User: What surface does this minibinder cover on its target, a DUF6924 domain-containing protein from Streptomyces?

Target: MSEGLATRGEFDAVVIRTDYTDERAWRALAATLPPHVHVVDDPSWSGATVDRVLTATRDAEDLSVVFLADTTTTHSRPPALLAVTTLTREDCEDAEDHARLTESGPTFRTTPAGVPDIHANLSLGNLGFEEYAAWAGESPDGVYRSA

Starting binder: HLSEKEALELFDEIEVLNEEYAEKVKEAIAEVDKAGDNPEFLEKLKKLHDYQDAKKDEAIELRKNGEVYDALNTLARVFYAVESIVDNLPPQPR

Structure prediction before any mutation:
Amino acid sequence: MSEGLATRGEFDAVVIRTDYTDERAWRALAATLPPHVHVVDDPSWSGATVDRVLTATRDAEDLSVVFLADTTTTHSRPPALLAVTTLTREDCEDAEDHARLTESGPTFRTTPAGVPDIHANLSLGNLGFEEYAAWAGESPDGVYRSA
Amino acid sequence: HLSEKEALELFDEIEVLNEEYAEKVKEAIAEVDKAGDNPEFLEKLKKLHDYQDAKKDEAIELRKNGEVYDALNTLARVFYAVESIVDNLPPQPR
């Protein structure tokens, strides 16, 4: 049962708030998100691990990436959301293919403006998670920004 | 704070925009299909089209039943999702 996702539209992007220590920072971030972004803002998610998030989103339709507003997001300028692949080893043809798709890690940081870009292209399979992760790694601060 | 009249007027405006974006999705499907080299992307675009069409039909049914605010919300939500996706898909490089 995906707590907080029951009202998500099938193609909505997902942002989950996991840091609850700074309401002002969160409200400022949330105000920048486009209307189609499904926001999970419930204190029961405070400190939630990536594994818990992936379990909660396992059954979500056409969801290839989830964005976390975690402690780093709260303390970074600009806010740096954590993009997390929903791709599992079982979703891949073999271990070599999975290793390739996650070779730059299973997560990367992005500005909030990157959310529609990343979500659209990953959800439709137009671009791969590893491409965005590599581009984030090329930035001096490790944060992906849309071109 | 919208009256029912205002909500119906907005519904009509969004319906026009939603149809324009439905055409963009269909054009993308035709382009990717013709290229023939990205079956996952093609399948997902068709899925997006079907979702948009189903939600449009749902919104129209709600309107027929007099559920004006639910109709508007249903149509607006699908339109914004489709608009965002379409506007963020770059042309495929050759």
């Amino acid at each position: 049962m995906s707590e907080g996702l029951a009202t998500r539209g099938e193609f909505d992007a997902v942002v989950i708030r996991t840091d609850y220590t700074d309401e002002r920072a969160w409200r400022a971030l949330a105000a920048t998100l486009p209307p189609h972004v499904h926001v999970v803002d419930d204190p029961s998610w405070s400190g939630a691990t990536v594994d818990r998030v992936l379990t909660a989103t396992r059954d979500a339709e056409d969801l290839s990436v989830v964005f976390l507003a975690d402690t780093t997001t709260t303390h970074s300028r600009p806010p740096a959301l954590l993009a997390v692949t929903t791709l599992t080893r079982e979703d891949c043809e073999d271990a070599e293919d999975h290793a390739r798709l996650t070779e730059s890690g299973p997560t990367f940081r992005t500005t909030p403006a990157g959310v529609p870009d990343i979500h659209a292209n990953l959800s439709l399979g137009n671009l791969g998670f590893e491409e965005y992760a590599a581009w984030a790694g090329e930035s001096p601060d490790g944060v992906y920004r849309s071109a | 704070h919208l009256s029912e009249k205002e909500a119906l007027e907005l519904f009509d405006e969004i319906e026009v925009l939603n149809e324009e974006y439905a055409e963009k999705v269909k054009e993308a499907i035709a382009e990717v299909d013709k290229a023939g080299d990205n079956p996952e992307f093609l399948e997902k675009l068709k899925k997006l089209h079907d979702y948009q069409d189903a939600k449009k039909d749902e919104a129209i049914e709600l309107r027929k039943n007099g559920e004006v605010y639910d109709a508007l919300n249903t149509l607006a939500r699908v339109f914004y999702a489709v608009e965002s996706i379409v506007d963020n898909l770059p042309p495929q490089p050759r």

Advisor: It covers a helix bearing the target's A120, N121 and L124, along with loops that present hydrophobic F11, polar H36 and N126, and acidic E10, D12, E61 and D62. The 94-residue binder meets this surface mainly with its second and third helices. Every structure and effect on binding described here is computed, not measured.

User: What does A81S do in the binder's third helix?

Advisor: The modelled interface improves. Alanine only grazes the target's F11, D12 and H36, whereas serine hydrogen-bonds to D12. A small hydroxyl seems well suited to this carboxylate, even though binder Y80 loses contact with target P35. This variant becomes the working design, against which mutations are judged until something improves on it.

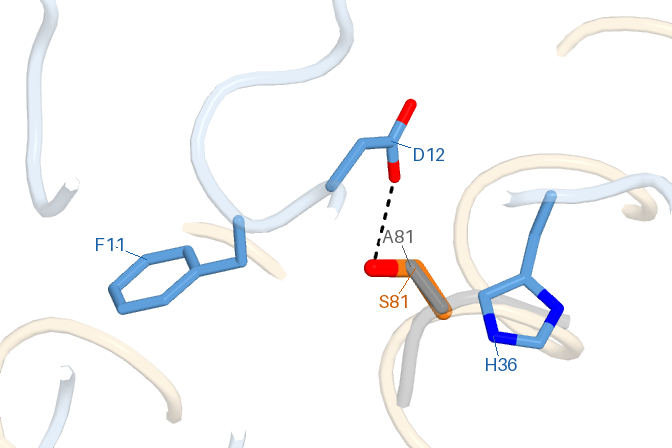
A81S beside target F11, D12 and H36, with the old side chain gray, the new one orange and target residues blue. Only one of the repeated predictions is pictured each time, with dashes for its possible hydrogen bonds; the discussion ignores those that don't recur across predictions.

User: What about Y51K+P90Y, in the second helix and the loop after the third?

Advisor: The pair is predicted to be tolerated, with no gain, so it is not kept. Lysine gives up tyrosine's contacts with target E10, still touches F11, and forms salt bridges with E61 and D62, while binder K44 and K47 each lose a salt bridge. Proline rests against target N126; its replacement hydrogen-bonds to D117 and Y144 and lies against N121 and L127. Gains and losses may cancel, but neither mutation is isolated.

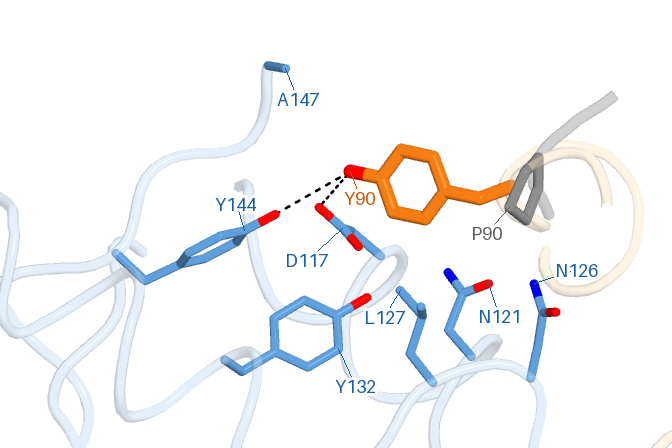
P90Y among target residues including D117, N121, N126, L127 and Y144.

User: How does L48V fare in the second helix?

Advisor: Predicted binding is weaker. Leucine sits against target F11, and valine touches both F11 and L124, but binder K47 and I85 lose some packing. The shorter, beta-branched side chain may seat the surrounding interface less well.

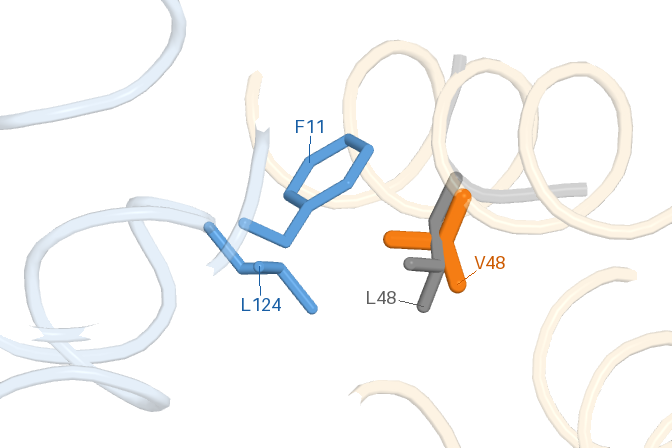
L48V with target F11 and L124.

User: And L48F?

Advisor: The modelled interface deteriorates sharply. Phenylalanine still meets target F11, but the salt bridges from binder K44 to D62 and K47 to E61 disappear. With both smaller and larger replacements doing worse, leucine's shape probably matters, and it stays.

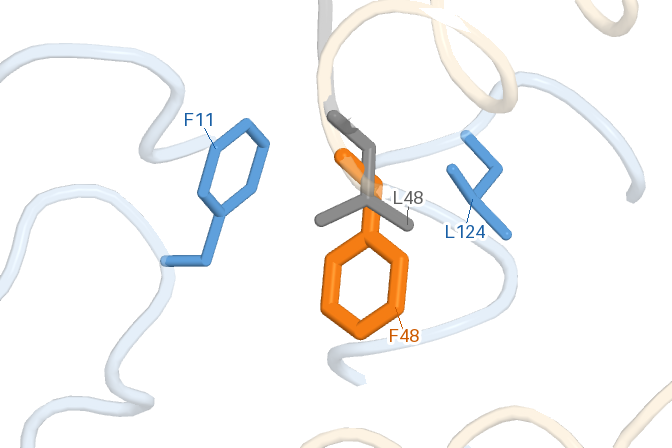
L48F near target F11 and L124.

User: What happens with I85A in the third helix?

Advisor: This variant is far less likely to bind, by the model. Isoleucine nestles against the target's F11, A120 and L124, while alanine scarcely reaches the latter two. Binder Y51 and R77 also lose hydrogen bonds to the target backbone. The truncation probably leaves a hydrophobic space unfilled.

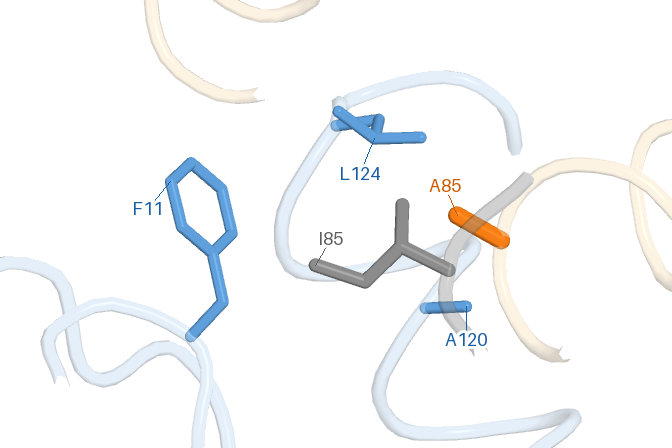
I85A facing target F11, A120 and L124.

User: What does F41A do in the second helix?

Advisor: It is predicted to be damaging. The phenyl ring lies against target L124 and N126. With alanine, a hydrogen bond forms between its backbone and that of L124, but this apparently cannot replace the ring's packing. Binder I85 also loses contact with L124.

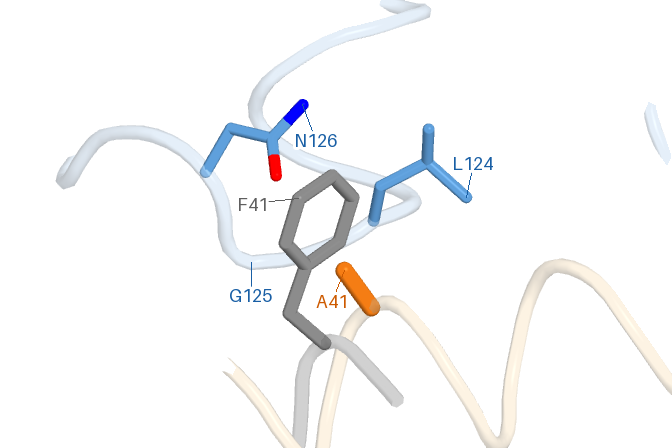
F41A beside target L124, G125 and N126.

User: How about K5E+Y51E?

Advisor: Predicted binding is much weaker. Position 5, in the first helix, makes no lasting target contact with either side chain. At 51, glutamate still touches target F11 but loses tyrosine's hydrogen bond to the E10 backbone and brings a negative charge close to that acidic residue. Repulsion is plausible, although K5E could contribute.

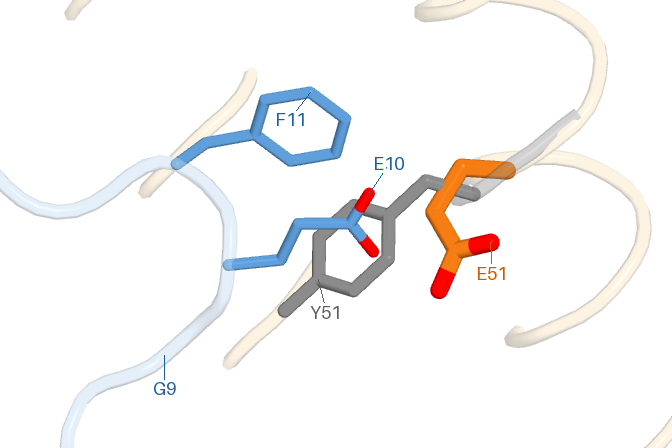
Y51E with target G9, E10 and F11.

User: What comes of Y80R+L89P, in the third helix and the following loop?

Advisor: The pair is predicted to be severely damaging. In the working design, Y80 brushes target H36, and L89 leans on N121 and L124. The variant cannot be placed reliably on the target, so its contacts are unknown. Proline might remove packing and constrain the loop, but its effect cannot be separated from arginine's.

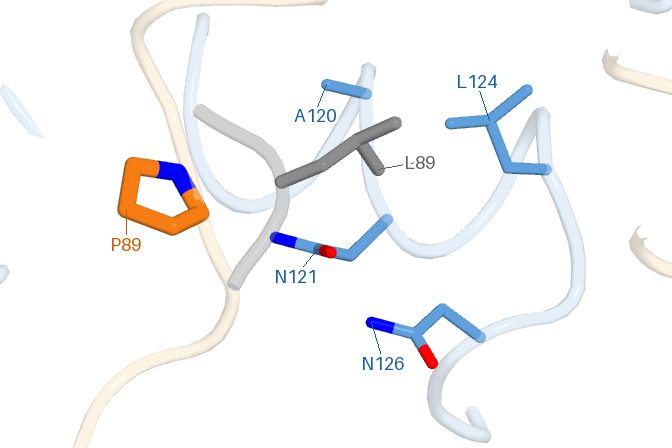
L89P with target A120, N121, L124 and N126.

User: And E40N+Y51L, both in the second helix?

Advisor: The modelled interface deteriorates greatly. Position 40 only skims target L124 and G125, before and after. Leucine at 51 preserves the packing against E10 and F11 but cannot make tyrosine's hydrogen bond, and binder K47 loses its contacts with those same residues. Hydrophobic contact alone may be insufficient at 51, though E40N is not ruled out.

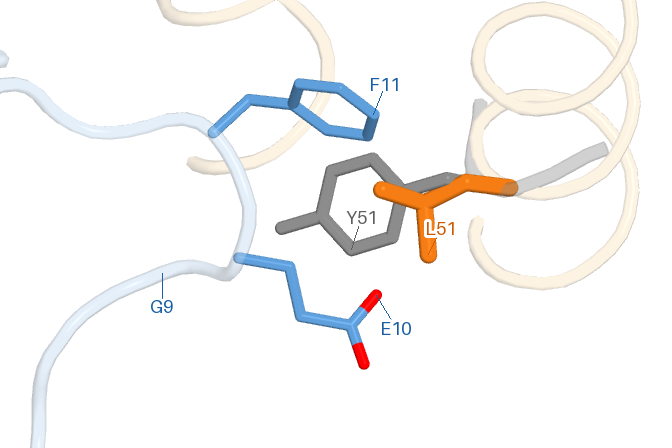
Y51L beside target G9, E10 and F11.

User: What is the effect of F41W?

Advisor: Predicted binding is far weaker. Tryptophan touches target L124 and N126 just as phenylalanine does, and binder R94 even gains a salt bridge with target E131. The contacts do not explain the loss; excess bulk is only a possibility.

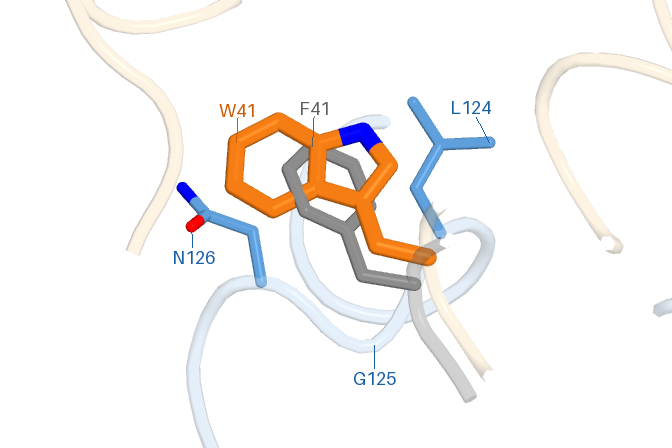
F41W near target L124, G125 and N126.

User: What about F41H+D53E, both in the second helix?

Advisor: The pair is predicted to be advantageous and joins A81S in the working design. Histidine retains phenylalanine's contacts with target L124 and N126, adds G125, and hydrogen-bonds to the L124 backbone. Nearby, binder N38 bonds to the G125 backbone, E40 settles against G125, and L45 against L124. Position 53 has no persistent target contact either way. A compact, polar ring plausibly suits this exposed backbone, although D53E may share the credit.

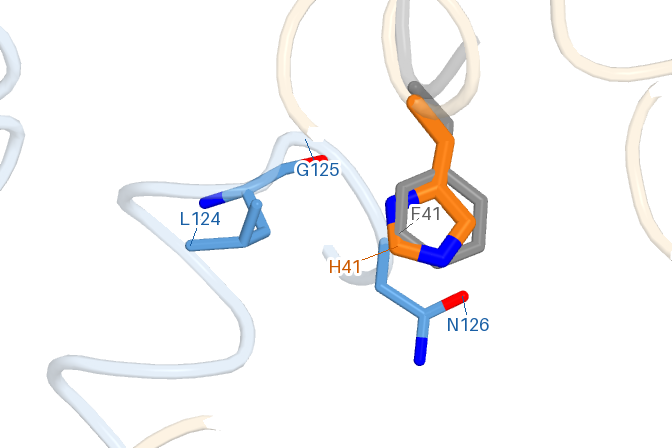
F41H with target L124, G125 and N126.

User: How does S81T compare?

Advisor: Predicted binding is essentially unchanged. Threonine keeps serine's hydrogen bond to target D12 and adds contact with F11. The shared hydroxyl appears to be the useful feature, and the working design retains serine.

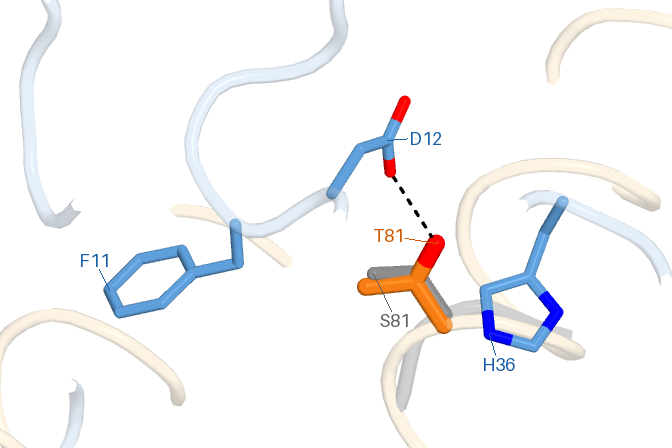
S81T beside target F11, D12 and H36.

User: What does H41F+D87E do?

Advisor: It makes the design less likely to bind, by the model. Restoring phenylalanine removes histidine's hydrogen bond to target L124 and its contact with G125. Binder N38 loses its bond to G125, and L45 and L48 come away from L124. Position 87, in the third helix, has no regular target partner before or after. This supports histidine at 41, though again a second mutation is present.

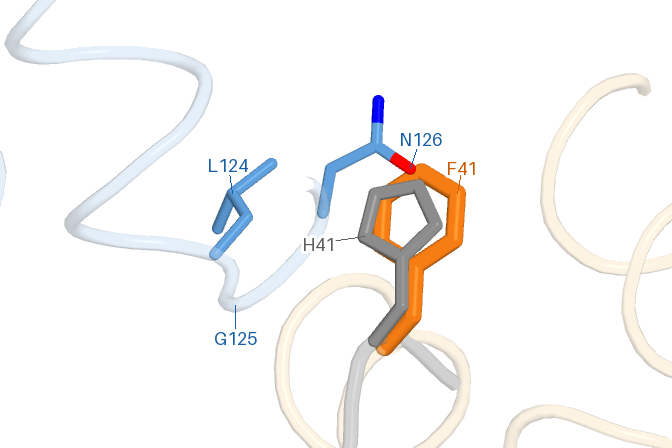
H41F facing target L124, G125 and N126.

User: And Q52R in the second helix?

Advisor: It is predicted to be highly damaging, and no dependable arrangement of the complex emerges. Glutamine has no sustained contact with the target, so direct contacts offer no explanation.

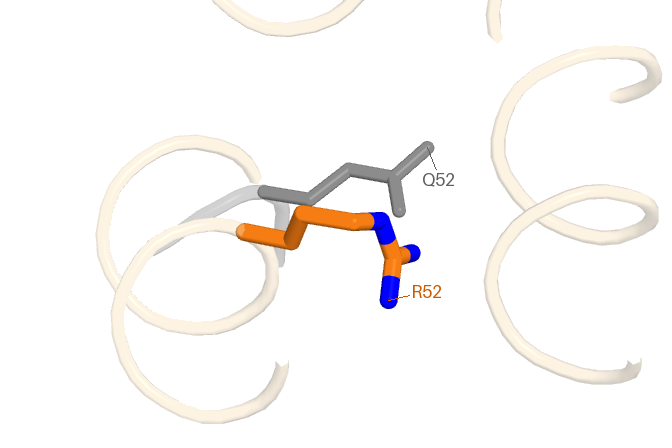
Q52R, with no target residue close enough to be drawn.

User: How does R77N fare in the third helix?

Advisor: The modelled interface holds about level. Arginine forms a salt bridge with target D12 and a hydrogen bond to the T7 backbone. Asparagine makes neither, and binder S84 loses its bond to target H36. These polar contacts may bring little net benefit, perhaps because water competes for them. With no gain, arginine stays.

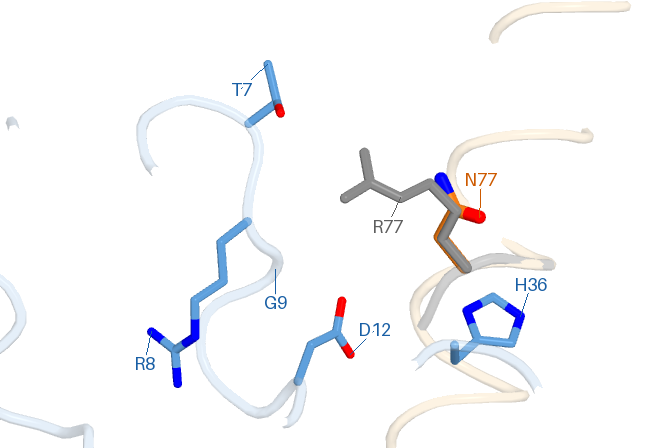
R77N with target T7, R8, G9, D12 and H36.

User: What happens with Y51I?

Advisor: By the model, this variant is much less likely to bind. The binder shifts on the target, and position 51 leaves E10 and F11 for L124 and N126. Salt bridges from binder K44 to D62 and K47 to E10 are lost too. Because this mutation stands alone, it suggests more directly that tyrosine's reach and hydrogen bond help hold the binder in place.

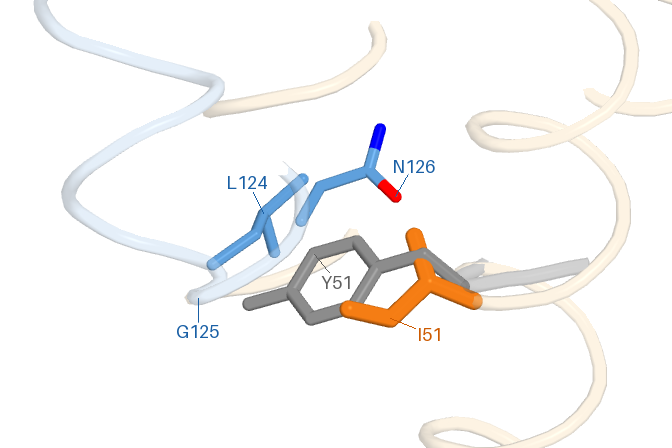
Y51I near target L124, G125 and N126, with the old binder laid onto the new pose.

User: What about E40L?

Advisor: It is predicted to be tolerated, without benefit, and is not carried forward. Glutamate and leucine both rest against target G125, so that contact seems not to depend on charge.

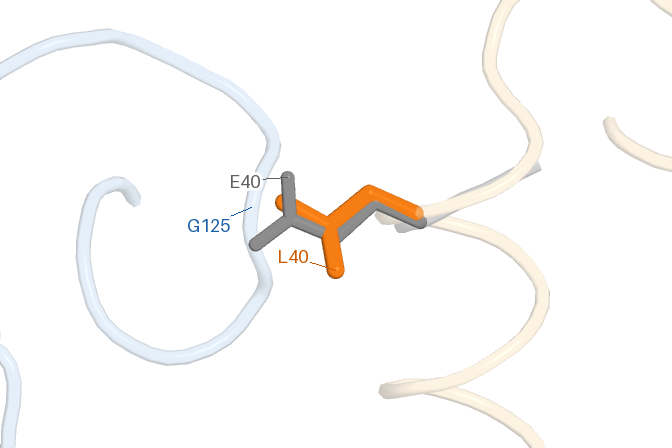
E40L beside target G125.

User: Which design is best overall?

Advisor: It is the working design carrying F41H+D53E+A81S. Its predicted binding is much stronger than the starting binder's, and its interface is modelled with confidence.

Final binder: HLSEKEALELFDEIEVLNEEYAEKVKEAIAEVDKAGDNPEHLEKLKKLHDYQEAKKDEAIELRKNGEVYDALNTLARVFYSVESIVDNLPPQPR

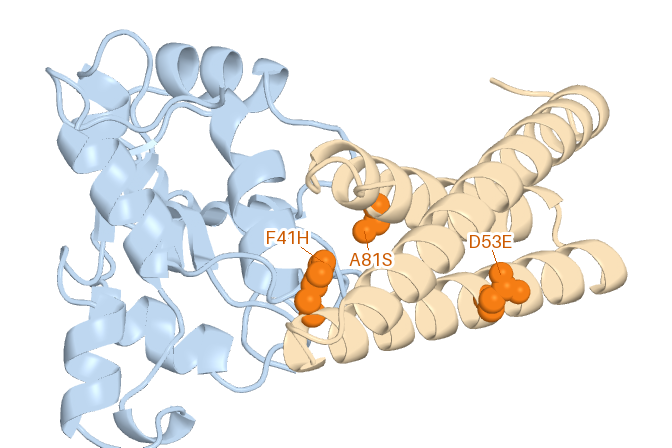
The whole final complex, with the target pale blue, the binder pale orange and side chains that differ from the start as orange spheres.

User: What does this target want from a binder?

Advisor: The predictions favor closely fitted hydrophobic side chains over the target's F11, A120 and L124, particularly leucine at binder position 48 and isoleucine at 85, with L45 and L89 alongside. Around these, they favor well-placed hydrogen bonds: a small hydroxyl at 81 for target D12, tyrosine at 51 for the E10 backbone, and probably histidine at 41 for the L124 backbone. Binder K44 and K47 complement the target's acidic loops, though neither is mutated directly. Positions 40 and 77 appear more forgiving.

The predictions argue against valine or phenylalanine at 48, alanine at 85, and alanine or tryptophan at 41. Variants with an acidic or aliphatic residue at 51 fare badly, while lysine there is tolerated in the company of P90Y. Y80R+L89P is also disfavored, as is Q52R, which shows that a position with no direct hold on the target can still matter to predicted binding.